A tryptophan sits in a surface loop of our target, the PTS EIIA type-1 domain of the raffinose carrier protein from Pediococcus pentosaceus. Its broad ring offers a binder something to lean on, with acidic side chains nearby.

The target sequence: DPTFAAGTLGDGFAIKPSDGRILAPFDATVRQVFTTRHAVGLVGDNGIVLLIHIGLGTVKLRGTGFISYVEEGQHVQQGDELLEFWDPTIKQAGLDDTVIMTVTN

The starting nanobody, numbered sequentially like the target: EVQLVESGGGLVQPGGSLTLSCAASGFTVSTSNMAWYRQAPGKKRELVAGIDRGGNAHYMDSVKGRFTISRDNAKNSVYLQMNSLRAEDTAVYYCARYEYLGPGSPNNDISWGQGTLVTVSS

Structure prediction before any mutation:
Amino acid sequence: DPTFAAGTLGDGFAIKPSDGRILAPFDATVRQVFTTRHAVGLVGDNGIVLLIHIGLGTVKLRGTGFISYVEEGQHVQQGDELLEFWDPTIKQAGLDDTVIMTVTN
Amino acid sequence: EVQLVESGGGLVQPGGSLTLSCAASGFTVSTSNMAWYRQAPGKKRELVAGIDRGGNAHYMDSVKGRFTISRDNAKNSVYLQMNSLRAEDTAVYYCARYEYLGPGSPNNDISWGQGTLVTVSS
Repeated sequence: DPTFAAGTLGDGFAIKPSDGRILAPFDATVRQVFTTRHAVGLVGDNGIVLLIHIGLGTVKLRGTGFISYVEEGQHVQQGDELLEFWDPTIKQAGLDDTVIMTVTN
Repeated sequence: EVQLVESGGGLVQPGGSLTLSCAASGFTVSTSNMAWYRQAPGKKRELVAGIDRGGNAHYMDSVKGRFTISRDNAKNSVYLQMNSLRAEDTAVYYCARYEYLGPGSPNNDISWGQGTLVTVSS
């Protein structure tokens, strides 16, 4: 069941999560948490490799307004909180705050 | 009716401290996303600090380490402790409440207070 973005680039999927929380969409192992915590990579138990990216250009914020609740190598269950973001920081910077999910395999 | 009333502003010398208060009514602070903004003369209103509904504080780089946002759920209030104040901190400070907080929220689920003036001057 492929998921595709309505975003501006690639095969990702754009979503608008309320309350600034990113939850695991399925049981998975965390492959990567970006050092600025604006993105997380998952390898699903279902075989799907997924990148979740908060906003466009948000690496420029150097982690301001982003919180990770997970570490690389950690197994998560569907619904576990992965990342949290404070959307006003993204908006203050004039950046697009769309959350993009991209299947990378 | 949502109301936000700021207080605690005043004149202070550089290096000084002030505590701003925001008394809220018409909603519950402890389950809300709240922020402080400021507007210096001739400038756009800018974000200073926020506290999300989960209690996590967020700070802009210009104030990190000097300002602390907090809330008192029993008093339904939000505070901004401002330390090591500088001339560039001079502004009208506004309390803000976000009804909706998320990507693509263009409109104006933000309630604002009337503001409290902070002047940092020798």

All structures here are computed, as is every verdict on whether a swap helps, hurts or preserves binding; nothing is measured.

That tryptophan is the target's Trp86, initially surrounded by the binder's Asn33 in CDR1, Asp52 and His58 in CDR2, and Tyr98 and Leu101 in CDR3. Every swap is in the binder, and each mutant is built from and compared with the parent sequence, the best design so far.

Y98I with Y100N, both in CDR3, has a neutral predicted influence on binding. Isoleucine covers the target's Trp86 and Pro88 as tyrosine does, suggesting that position 98 can do without a ring. Asn100 only grazes the target's Ser18, where Tyr100 rests. Neither swap is kept.

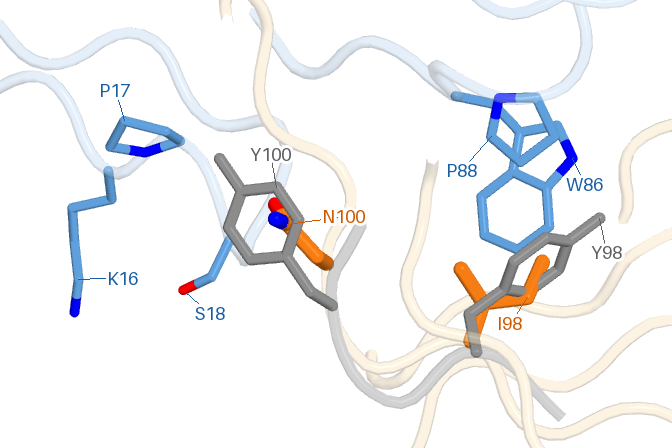
Y98I and Y100N, with old side chains gray, new ones orange, and target residues including Ser18, Trp86 and Pro88 blue. In every panel, a dashed line is a polar contact in that particular model; the description keeps to bonds found in a majority of the models.

For D52T with Y98W, the predicted outcome is a loss of affinity. Both original residues touch the target's Trp86, but the mutant cannot be placed reliably, so there are no new contacts to explain the loss.

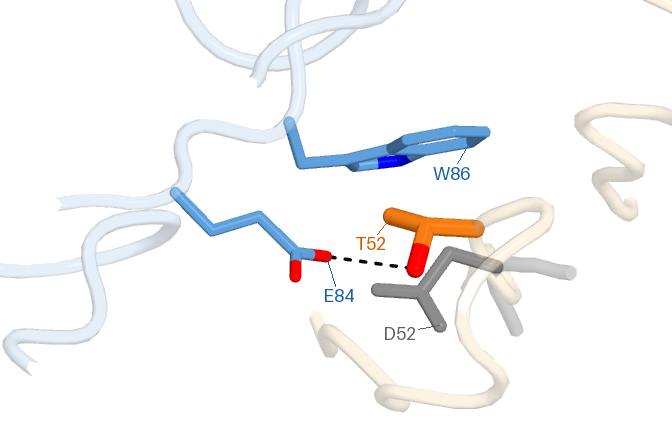
D52T beside the target's Glu84 and Trp86.

Y98V with G102K is modelled as affinity-enhancing and becomes the parent sequence. Locally, both swaps give something up: valine hardly reaches the target's Pro88, and position 102 loses its backbone hydrogen bond to target Lys91. However, the binder's Tyr100 spreads onto target Pro17, Asp19 and Gly20 as its neighbor Leu101 leaves the tryptophan. A rearranged CDR3 may explain the gain.

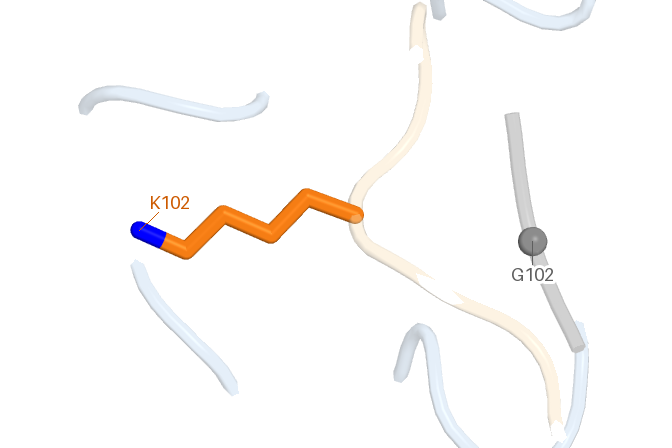
G102K, with the old binder overlaid on the new pose and no target residue close enough to draw.

G54R with Y100N is predicted to disfavor binding. In CDR2, the arginine forms salt bridges to the target's Glu81 and Glu84, but also meets the like charge of its Arg21. Asn100 surrenders tyrosine's broad footprint, including a hydrogen bond to the backbone of target Asp87. Those costs plausibly outweigh the bridges.

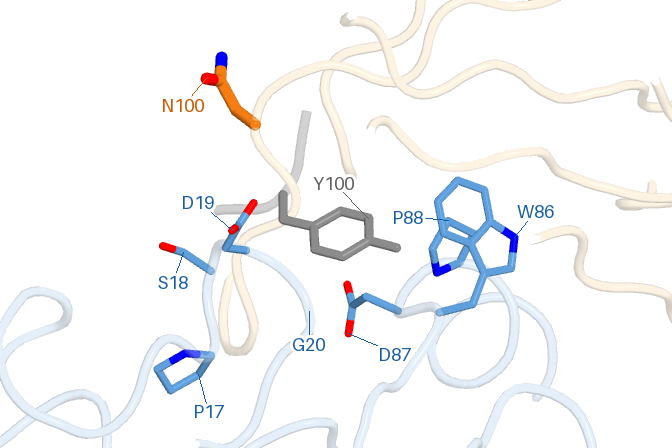
Y100N with the target's Pro17 to Gly20 and Trp86 to Pro88.

For V98I with P103G, the prediction is a large loss of affinity. The binder's Pro103 lies against target Pro17 and Asp97, and trading rigid proline for flexible glycine might loosen this version of CDR3. With no dependable pose for the mutant, that remains a guess.

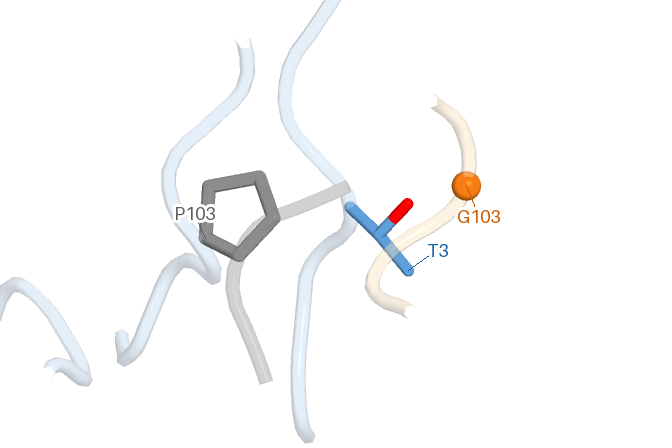
P103G near target Thr3, with the old binder overlaid on the new pose.

Y100N with D109N is computed to be strongly affinity-reducing. The binder's Asp109 has no lasting target contact, whereas Tyr100 spans two target loops, making the tyrosine the more obvious suspect. The mutant's placement is too uncertain to confirm this.

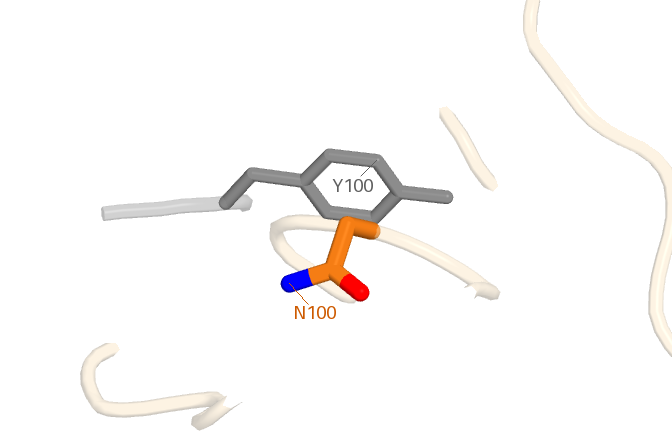
Y100N, with the old binder overlaid on the new pose and no target residue within drawing range.

D52T with G104S is expected to disfavor binding. Threonine replaces a negative charge beside the target's Glu84 with a hydrogen bond, which looks helpful. But position 104 loses its backbone hydrogen bond to target Asp97, and the binder's Arg53 loses its salt bridge to target Asp19, perhaps cancelling any benefit and more.

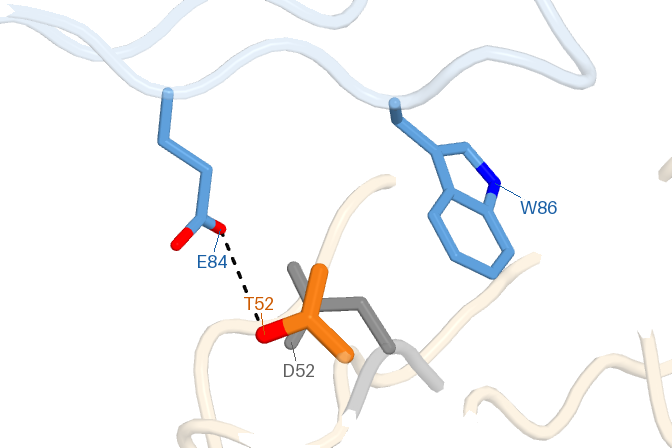
D52T with the target's Glu84 and Trp86.

For D52S with K102G, the predicted outcome is a gain of affinity, and both swaps enter the parent sequence. Serine hydrogen-bonds to the target's Glu84 while staying against its Trp86, and the restored Gly102 brushes target Lys91 and Asp97. Relief of charge repulsion is a reasonable explanation. Threonine offers that too, but here the surrounding contacts survive.

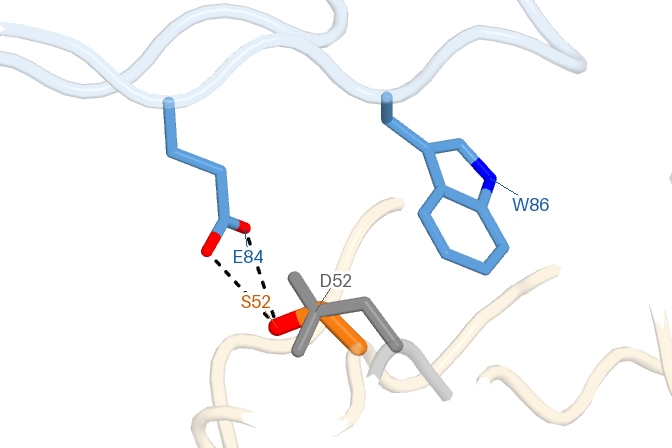
D52S next to the target's Glu84 and Trp86.

P103G with N107G is modelled as affinity-neutral, so neither is carried forward. Position 103 gives up proline's contact with target Thr98, while Gly107 gains a backbone hydrogen bond to target Lys91. The two changes in CDR3 may offset each other.

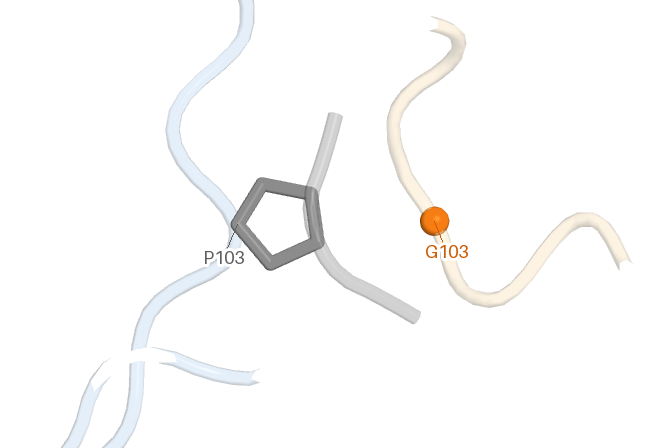
P103G, with the old binder superimposed on the new pose and no target residue near enough to show.

M34Y with P103M is predicted to disfavor binding. Position 34, in CDR1, only skims the target's Trp86 either way. Met103 leaves target Thr98 for Gly7, Pro17, Phe85 and Asp97, so contact is hardly lacking. The binder's Arg53 moves near the like-charged target Arg21, a possible cost, though the contacts give no clear answer.

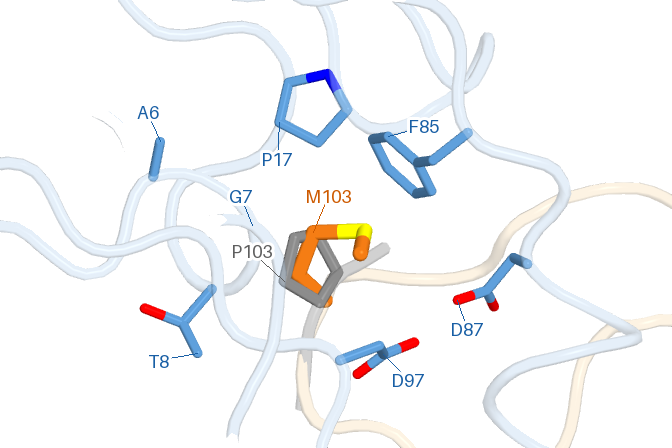
P103M among target residues including Gly7, Pro17, Phe85 and Asp97.

For N56R with N108G, the computed outcome is a loss of affinity. Asn56 already hydrogen-bonds to the target's Tyr69 and Glu84; arginine keeps the first link and turns the second into a salt bridge. Gly108 drops a hydrogen bond to target Asp87, and the binder's Ser52 slips off target Trp86. The bridge apparently fails to repay those losses.

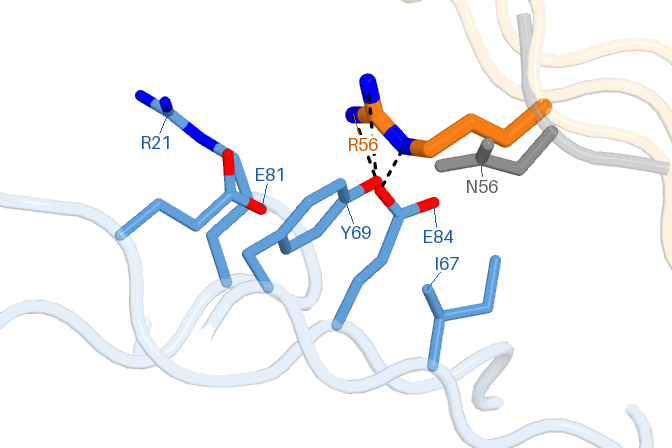
N56R with the target's Arg21, Ile67, Tyr69, Glu81 and Glu84.

G54W with V98I is predicted to be affinity-enhancing, and the mutant becomes the parent sequence. Where glycine makes no stable contact, tryptophan lies against the target's Asp19 and Arg21 and hydrogen-bonds to the Asp19 backbone. Isoleucine, one carbon larger than valine, restores packing against target Trp86 and Pro88. Either addition could account for the gain.

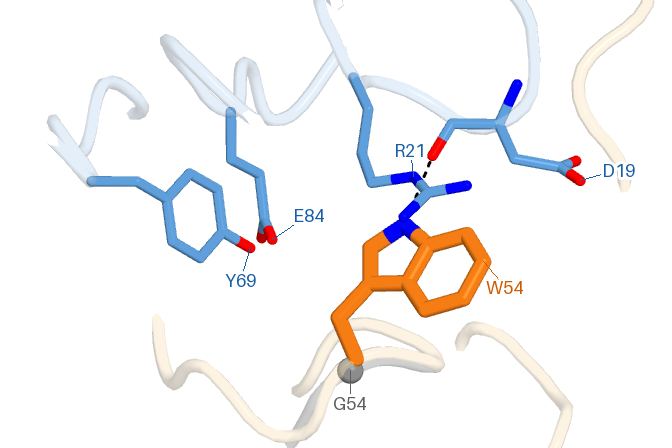
G54W with the target's Asp19, Arg21, Tyr69 and Glu84.

I51V with N56L, both in CDR2, has a neutral modelled influence on binding and is not kept. Position 51 scarcely meets the target in either form. Leu56 cannot make asparagine's hydrogen bonds, but it nestles against target Ile67, Tyr69 and Glu84, so nonpolar packing may compensate.

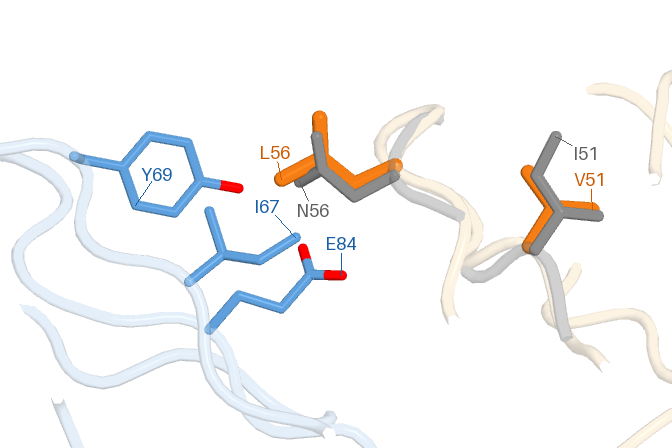
N56L and I51V with the target's Ile67, Tyr69 and Glu84.

For W54V with N108D, the prediction is no real change in affinity, and the parent sequence stands. Valine gives up tryptophan's hold on target Asp19 and Arg21, while position 108 has no consistent contact before or after. This hints that the large ring is dispensable, although the binder's Leu47 does pick up target Thr89.

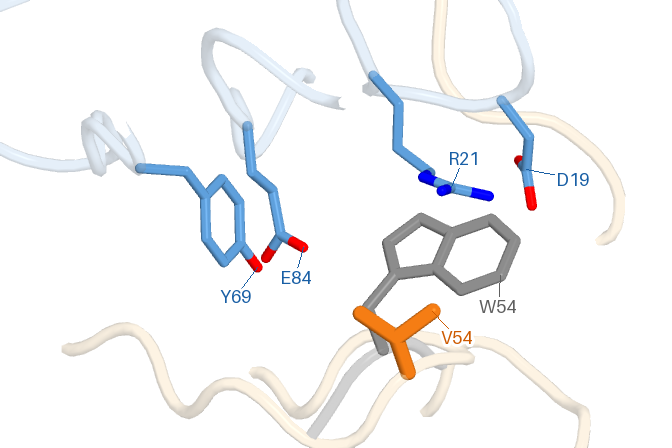
W54V with the target's Asp19, Arg21, Tyr69 and Glu84.

W54R with Y100N is computed to be affinity-neutral and is set aside. Arginine pairs with the target's Glu81 but approaches its positive Arg21. Asn100 touches target Pro17 instead of Asp19. Tyr100 has a much smaller footprint in this parent sequence, which may be why replacing it is now tolerated.

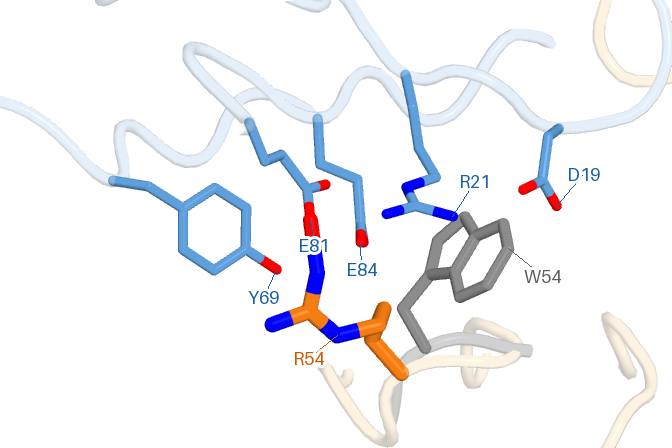
W54R near target residues including Arg21, Tyr69 and Glu81.

W54Y with Y100S is expected to have a neutral influence on binding, leaving the parent sequence unchanged. Tyr54 covers the target's Asp19 and Arg21 and hydrogen-bonds to both, a plausible stand-in for tryptophan. Ser100 merely grazes target Ser18, but the binder's Leu101 adds a backbone hydrogen bond there.

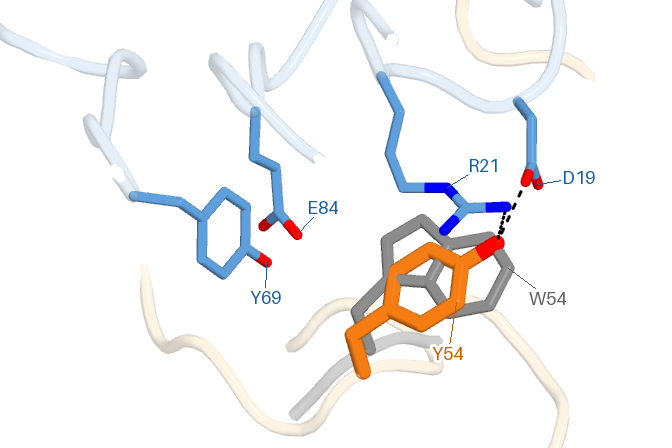
W54Y with the target's Asp19, Arg21, Tyr69 and Glu84.

For N33Y with P103I, the predicted outcome is a large loss of affinity. Tyr33 stays on the target's Trp86 and bonds to its Asp19 backbone, while the binder's Trp54 loses that bond. Ile103 touches more of the target than proline does. Crowding or an altered CDR3 shape could be responsible, but the contacts alone do not explain so large a drop.

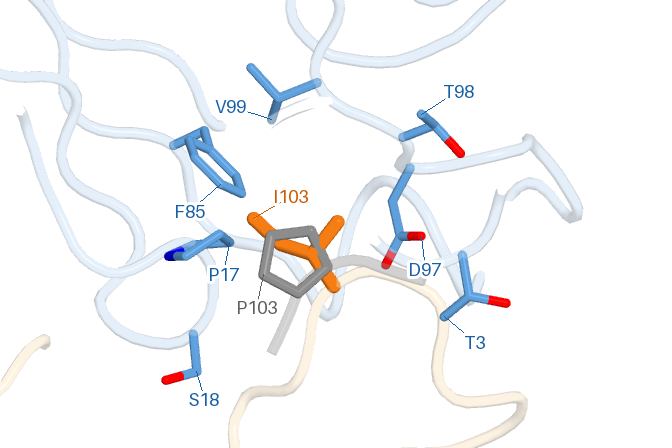
P103I among target residues including Pro17, Phe85, Asp97 and Thr98.

S52G with H58L is modelled as affinity-reducing. Both original side chains hydrogen-bond to the target's Glu84, and neither replacement can. The binder's Arg53 forms salt bridges to target Glu81 and Glu84, but nears target Arg21, and the binder's Trp54 loses its hydrogen bond. Disruption of this polar network is the likely cost.

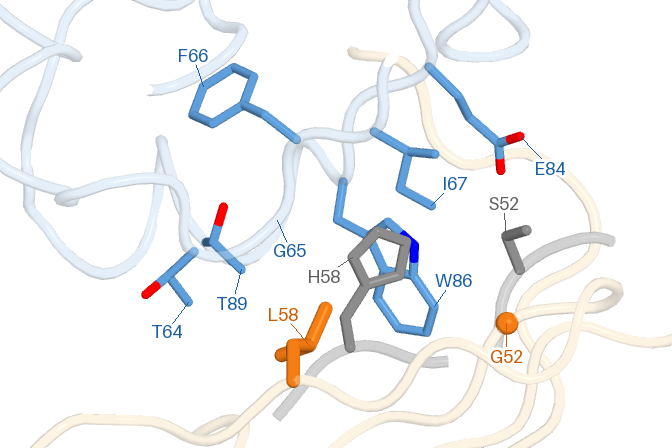
H58L and S52G with target residues including Thr64, Glu84, Trp86 and Thr89.

W54R with P103G is predicted to disfavor binding. Arginine again mixes salt bridges to the target's Glu81 and Glu84 with proximity to its Arg21. Gly103 trades proline's packing on target Asp97 for backbone hydrogen bonds to that residue and Lys91. Since W54R is tolerated alongside Y100N, added loop flexibility is a suspect, though neither swap is tested alone.

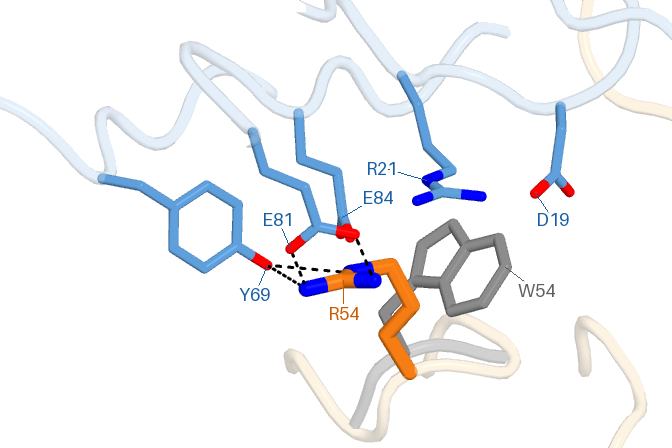
W54R with the target's Asp19, Arg21, Tyr69, Glu81 and Glu84.

The best design overall is the G54W and V98I mutant. It differs from the starting nanobody by D52S, G54W and Y98I, has a confidently modelled interface, and is predicted to bind far better.

Its sequence: EVQLVESGGGLVQPGGSLTLSCAASGFTVSTSNMAWYRQAPGKKRELVAGISRWGNAHYMDSVKGRFTISRDNAKNSVYLQMNSLRAEDTAVYYCARIEYLGPGSPNNDISWGQGTLVTVSS

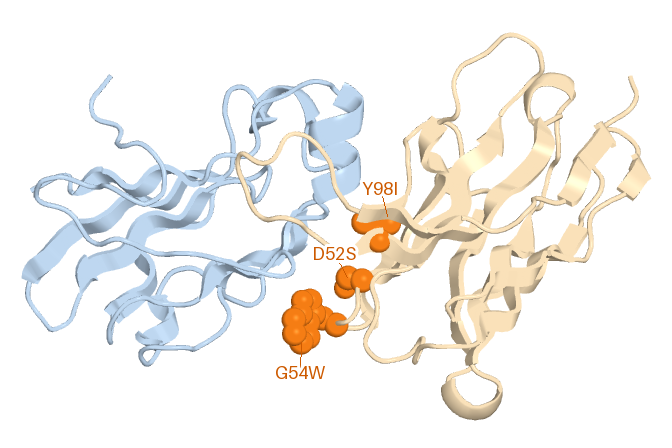
The final complex, with the target pale blue, the binder pale orange and side chains that differ from the start as orange spheres.

The predictions favor a binder that surrounds the target's Trp86 and offers hydrogen bonds to its Glu84. On the binder, Asn33, Ser52, His58 and a medium-sized hydrophobic Ile98 enclose the ring. Small, uncharged Ser52 joins His58 and Asn56 in bonding to the glutamate, although leucine is tolerated at 56. Around this core, binder Arg53 pairs with target Asp19, and framework Leu47 rests on target Pro88.

Binder position 54 accepts varied side chains, with aromatics covering target Asp19 and Arg21, and Tyr100 seems to matter mainly when it spans both target loops. Because the swaps come in pairs, the warnings are tentative. The predictions favor keeping the binder's Pro103, and avoiding bulk at 33, a negative charge at 52, the joint loss of polar side chains at 52 and 58, and arginines that gain salt bridges at the expense of existing contacts.